Biochemist: The target is a thioredoxin family protein from the Acinetobacter calcoaceticus/baumannii complex: MGLYISEPAQTKRTLTLYSSTVCSPCKTIKPILEKQMLGRVTEYHVLTIDPNNIEPEIKKQFEEAGVTQVPTLICKEDGKEVGRLSGYSGVRPLLDVLKAWEVI

Our starting minibinder has 83 residues: DNLLQAMMFFVFNFMMSYKDLYDKIKKKDPKLAKKFKKFYKKAIKEFEEAQKKEYEEMEKLFKKLFKEYMKIIKKILKKLKED

What is the site like?

Structural biologist: It is mostly loops, including target Thr21 to Cys23, Pro51, Ile54 and Val67 to Val70, with neighboring helix and strand residues. All structures and binding outcomes here are computed, not measured.

Biochemist: Each round makes replacements in the incumbent, the best binder so far. How do Met15 to Tyr, Asp20 to Lys and Gln51 to Tyr look for binding?

Structural biologist: Poor; predicted binding deteriorates. The first two sit in helix 1, the third in helix 2. Neither the start nor this variant docks reliably, so contacts cannot explain it.

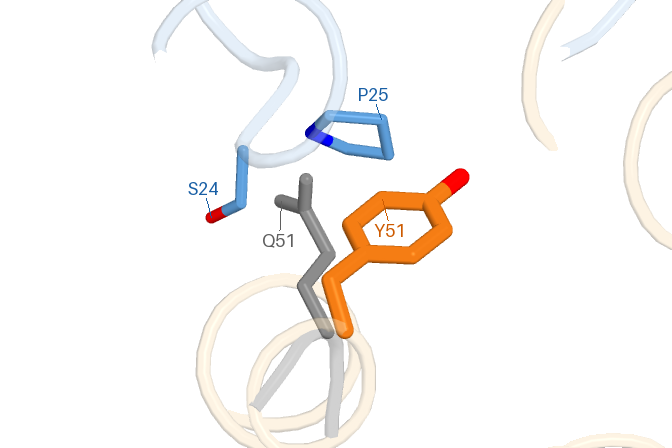
Gln51 to Tyr near target Ser24 and Pro25, with the old binder overlaid on the new pose, the old side chain gray, the new orange and target residues blue. Throughout, dashed lines are the polar contacts of just the one model drawn; the text follows the consensus of the predictions, so the two can differ.

Biochemist: Good or bad for binding: Met8 to Ile with Met16 to Leu?

Structural biologist: Bad, by prediction. Two flexible helix 1 side chains become branched, and the binder's placement stays uncertain.

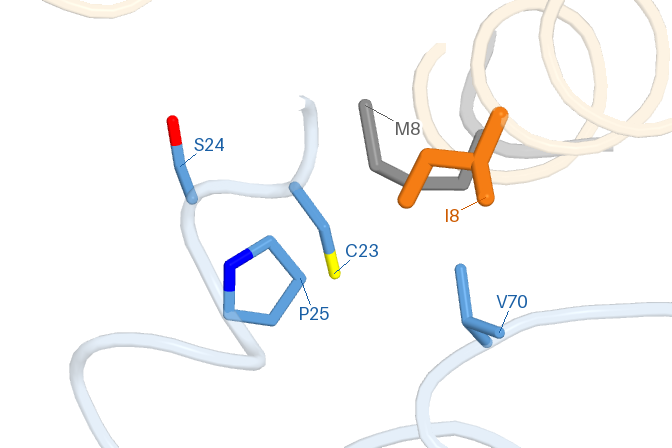
Met8 to Ile near target Cys23, Pro25 and Val70.

Biochemist: If we swap in Met16 to Ile and Tyr40 to Phe, does the binder hold on differently?

Structural biologist: Yes, its modeled hold weakens. Helix 1 gains a branched side chain and helix 2 loses a hydroxyl, but no dependable complex shows which matters.

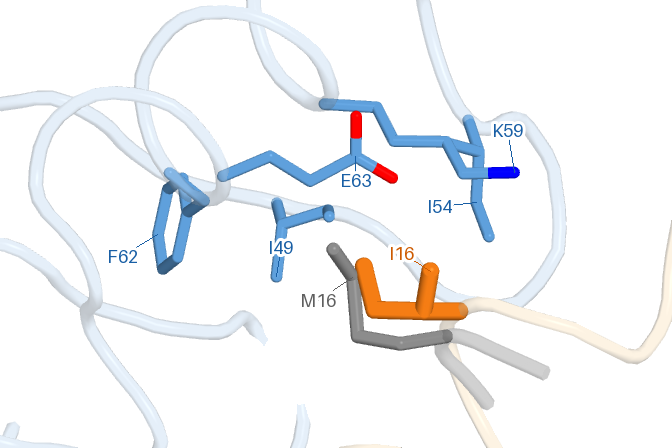
Met16 to Ile near target Ile49, Lys59 and Glu63.

Biochemist: How do Met15 to Phe and Phe47 to His look?

Structural biologist: Poor; computed binding declines. Helix 1 gains a ring and a helix 2 ring turns polar, with docking still unresolved.

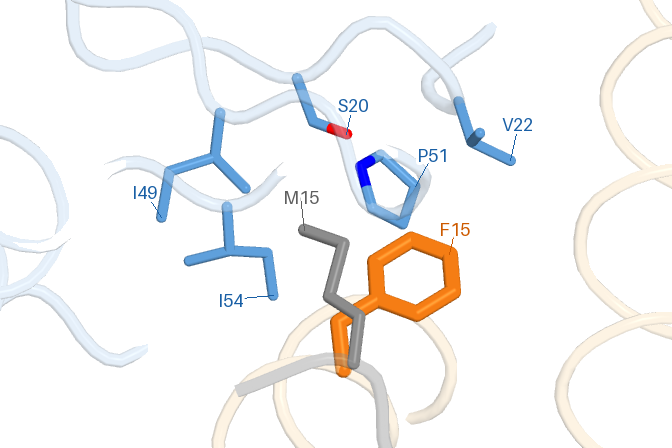
Met15 to Phe near target Ile49, Pro51 and Ile54.

Biochemist: Good or bad: Phe12 to Met with Tyr40 to Met?

Structural biologist: Bad, in the prediction. Helices 1 and 2 each trade an aromatic ring for a flexible chain, without trustworthy contacts to compare.

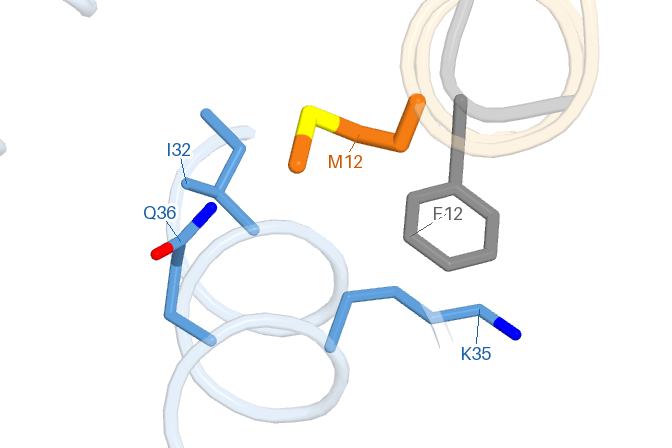
Phe12 to Met near target Ile32, Lys35 and Gln36, with the old binder overlaid on the new pose.

Biochemist: Do Phe12 to His and Ile44 to Met change the hold?

Structural biologist: Yes, it is expected to loosen. Position 12 becomes more polar and position 44, in helix 2, loses its branch; the cause is unclear.

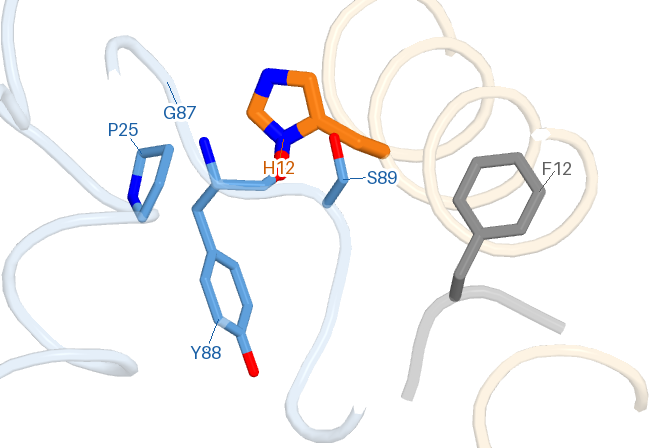
Phe12 to His near target Pro25, Tyr88 and Ser89, with the old binder overlaid on the new pose.

Biochemist: How about Tyr40 to His with Ile44 to Leu?

Structural biologist: Poor; predicted binding falls. These lie a turn apart on helix 2, and no credible docking emerges to explain the result.

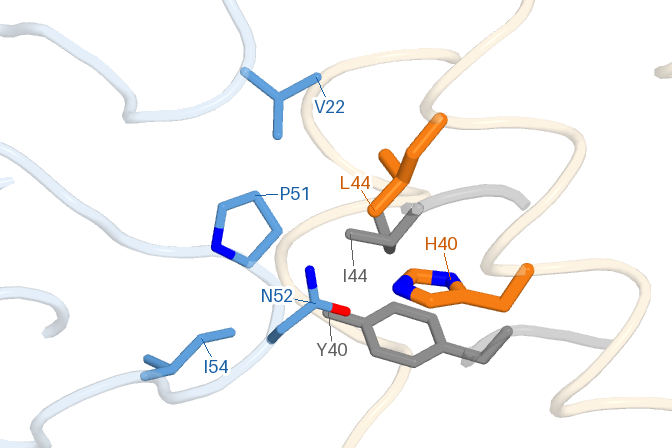
Tyr40 to His and Ile44 to Leu near target Val22, Pro51 and Ile54.

Biochemist: Good or bad: Val11 to Ile with Ile44 to Val?

Structural biologist: Neither; modeled binding is about the same. Both replacements are conservative, placement remains uncertain, and the start is still the incumbent.

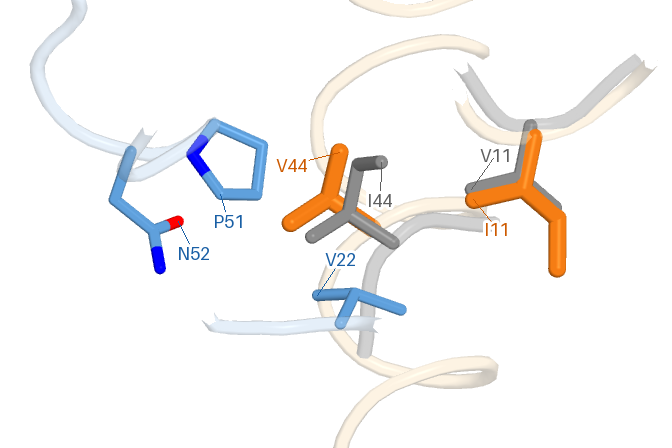
Val11 to Ile and Ile44 to Val, with target Val22, Pro51 and Asn52.

Biochemist: With Met8 to Gln and Phe66 to Glu, does it hold on differently?

Structural biologist: Not really; the prediction is much as before. Helices 1 and 3 each lose a hydrophobic side chain without the docking settling, so neither replacement is kept.

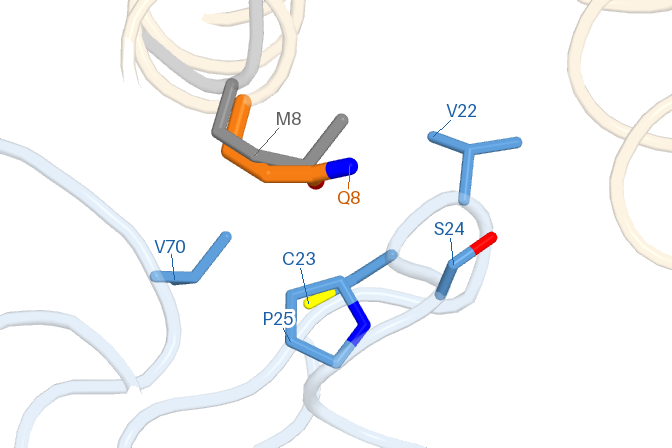
Met8 to Gln near target Val22, Cys23 and Pro25.

Biochemist: How does Met8 to Gln look with Tyr55 to Asp?

Structural biologist: Promising: predicted binding improves, giving a new incumbent. The binder now takes a defined position, with its Gln8 against target Pro25, while Asp55 in helix 3 makes no lasting contact. Gln8 brought no gain alongside Glu66, so its partner replacement apparently matters.

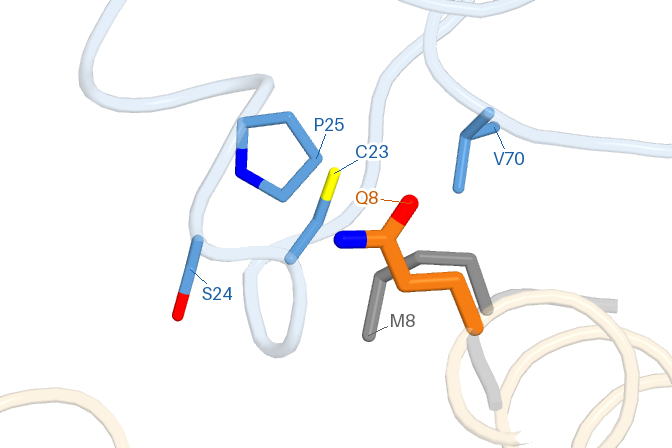
Met8 to Gln near target Cys23, Ser24 and Pro25.

Biochemist: Good or bad: Asp1 to Ser with Phe9 to Ile?

Structural biologist: Good, by prediction, and both are kept. Ile9 in helix 1 rests against target Gln69, as Phe9 did, while the binder's first residue stays unengaged. A smaller hydrophobic group may fit that polar neighbor better, but neither replacement is tested alone.

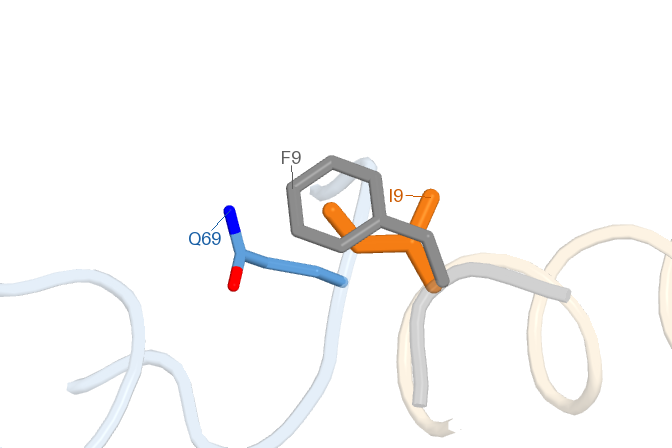
Phe9 to Ile beside target Gln69.

Biochemist: If we swap in Gln5 to Arg and Phe14 to Leu, does the hold change?

Structural biologist: Yes, the computed hold weakens. In helix 1, Gln5 grazes target Gln69, and Arg5 grazes Ser89 too; position 14 has no stable contact either way. Binder Glu48 loses its hydrogen bond to target Asn52, but binder Phe47 gains contact with target Val22, among other shifts, leaving no clear cause.

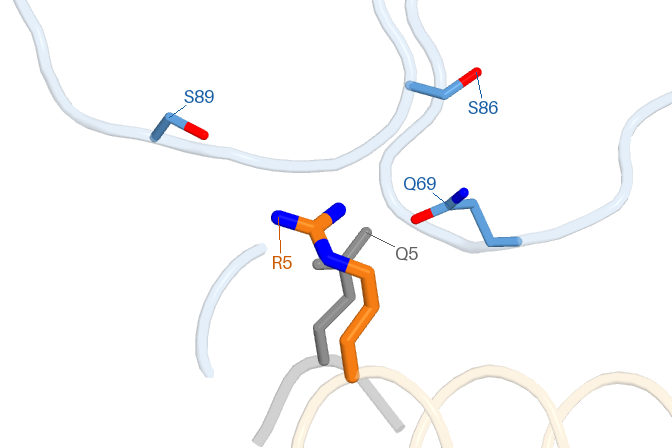
Gln5 to Arg near target Gln69, Ser86 and Ser89.

Biochemist: How do Gln5 to Arg, Lys19 to Leu and Lys42 to Arg look?

Structural biologist: Promising: modeled binding improves, and all three carry forward. Unlike the lysine, Leu19 in helix 1 lies against target Ile54, which binder Met15 now reaches too. Arg5 only brushes target Gln69 and Ser86, and position 42 in helix 2 stays out of the interface. Covering hydrophobic Ile54 plausibly helps, though Leu19 is not isolated.

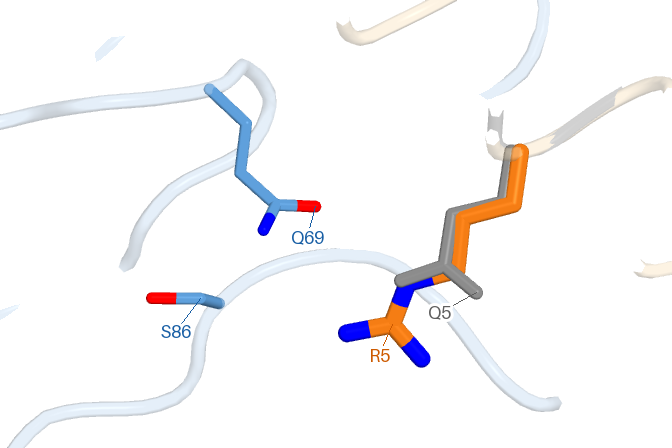
Gln5 to Arg near target Gln69 and Ser86.

Biochemist: Good or bad: Ile9 to Leu with Tyr40 to Trp?

Structural biologist: Very bad; predicted binding drops sharply and reliable docking disappears. In the incumbent, Ile9 meets target Gln69 and Tyr40 hydrogen-bonds to the backbone of target Pro51. Bulkier tryptophan lacks the hydroxyl and may not reproduce that bond, though Leu9 could also contribute.

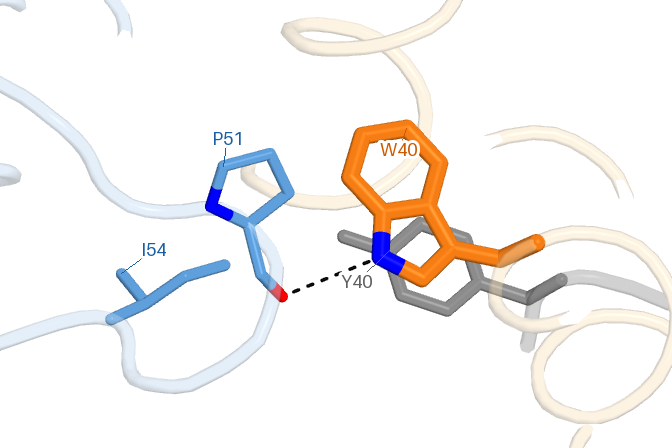
Tyr40 to Trp near target Pro51 and Ile54.

Biochemist: Do Glu54 to Pro and Leu80 to Val alter the hold?

Structural biologist: Yes, it is predicted to hold better, and this becomes the incumbent. Neither position steadily touches the target, before or after. Elsewhere, binder Leu4 gains contact with target Pro25, binder Gln8 with target Cys23, and binder Arg5 hydrogen-bonds to target Ser89, while helix 2 gives up some contacts. Proline may stiffen the binder's loop between helices 2 and 3, but Val80 in helix 3 could matter too.

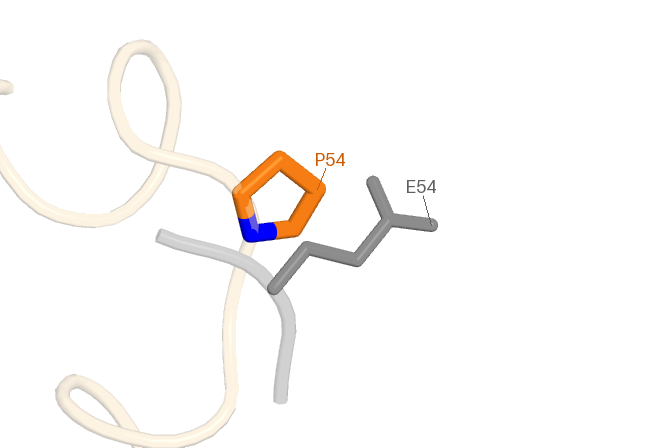
Glu54 to Pro, with no target residue close enough to draw.

Biochemist: How do Phe14 to Leu and Ser17 to Lys look?

Structural biologist: Unremarkable, with computed binding about unchanged, so the incumbent stays. Neither helix 1 position engages the target in either design. The new Leu4 and Gln8 contacts lapse, suggesting they are not decisive.

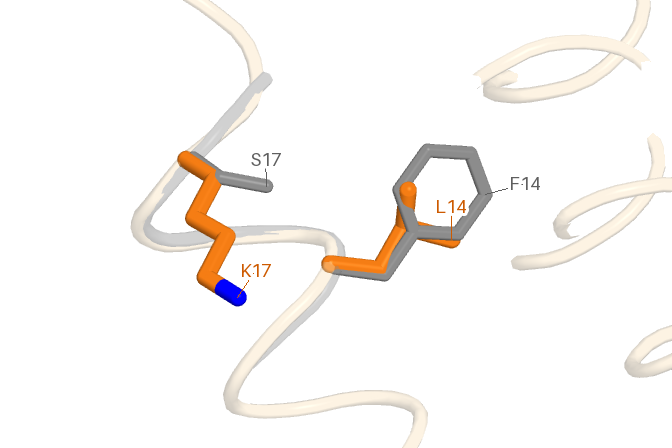
Phe14 to Leu and Ser17 to Lys, with no target residue close enough to draw.

Biochemist: Good or bad: Tyr40 to Met with Phe47 to Ile?

Structural biologist: Bad, by a large predicted margin, and the docking becomes uncertain. The incumbent's Tyr40 both presses against target Pro51 and bonds to its backbone, while its Phe47 covers target Val22. Methionine cannot donate that bond, and both replacements remove broad rings that probably suit these nonpolar residues.

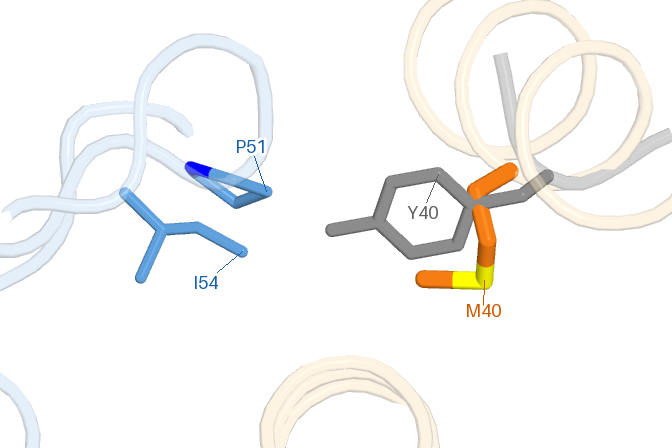
Tyr40 to Met near target Pro51 and Ile54.

Biochemist: If we swap in Arg5 to Ser and Tyr18 to Arg, does it hold on differently?

Structural biologist: Yes, the modeled hold is far weaker, with no dependable placement. The incumbent's Arg5 hydrogen-bonds to target Ser89 and the backbone of Ser86, a span serine is probably too short for. Binder Tyr18, in helix 1, only skims target Ile54, but a charge there may also be unwelcome.

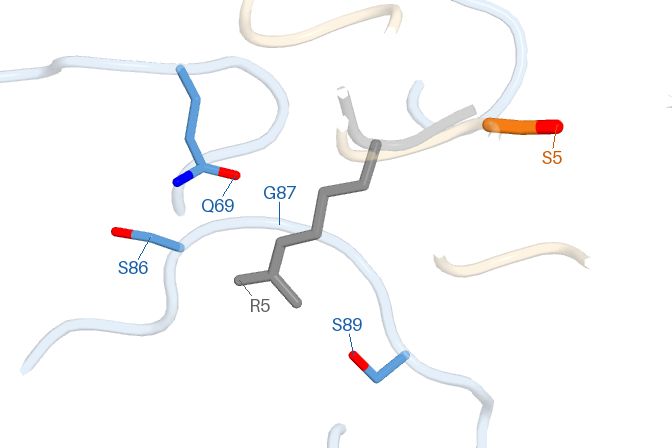
Arg5 to Ser near target Gln69, Ser86 and Ser89, with the variant overlaid on the earlier design's pose.

Biochemist: Which design is best overall?

Structural biologist: The incumbent carrying Asp1 to Ser, Gln5 to Arg, Met8 to Gln, Phe9 to Ile, Lys19 to Leu, Lys42 to Arg, Glu54 to Pro, Tyr55 to Asp and Leu80 to Val. It has a confidently modeled interface and is predicted to bind far better than the start: SNLLRAMQIFVFNFMMSYLDLYDKIKKKDPKLAKKFKKFYKRAIKEFEEAQKKPDEEMEKLFKKLFKEYMKIIKKILKKVKED

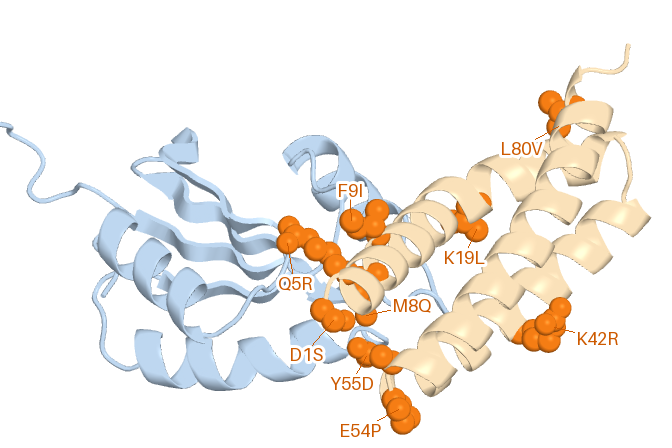
The whole complex, with the target pale blue, the binder pale orange and side chains differing from the start as orange spheres.

Biochemist: So what does this target want from a binder?

Structural biologist: The predictions favor a hydrophobic center on helices 1 and 2. Binder Phe12 nestles against target Phe62 and Val67 to Val70, with binder Ile9 beside target Gln69. Binder Met15, Leu19 and Ile44 together cover target Ile49, Pro51 and Ile54, and binder Met16 lies along target Lys59 and Glu63. Binder Tyr40 offers target Pro51 a ring and a hydrogen bond, and binder Phe47 meets target Val22.

Around that center they favor polar side chains: a long Arg5 for target Ser86 and Ser89, Gln8 against target Cys23 and Pro25, Asp20 in a salt bridge with target Lys59, and Gln51 hydrogen-bonding to target Ser24 and the Val22 backbone. Positions outside the interface also count, as binder Pro54 and Val80 together show.

They disfavor every variant that replaces binder Tyr40, Phe12, Met15, Met16 or Phe47, and the pairing of Ser5 with Arg18. Those replacements always come in combination, many before any reliable docking, so blame on any single one remains an inference.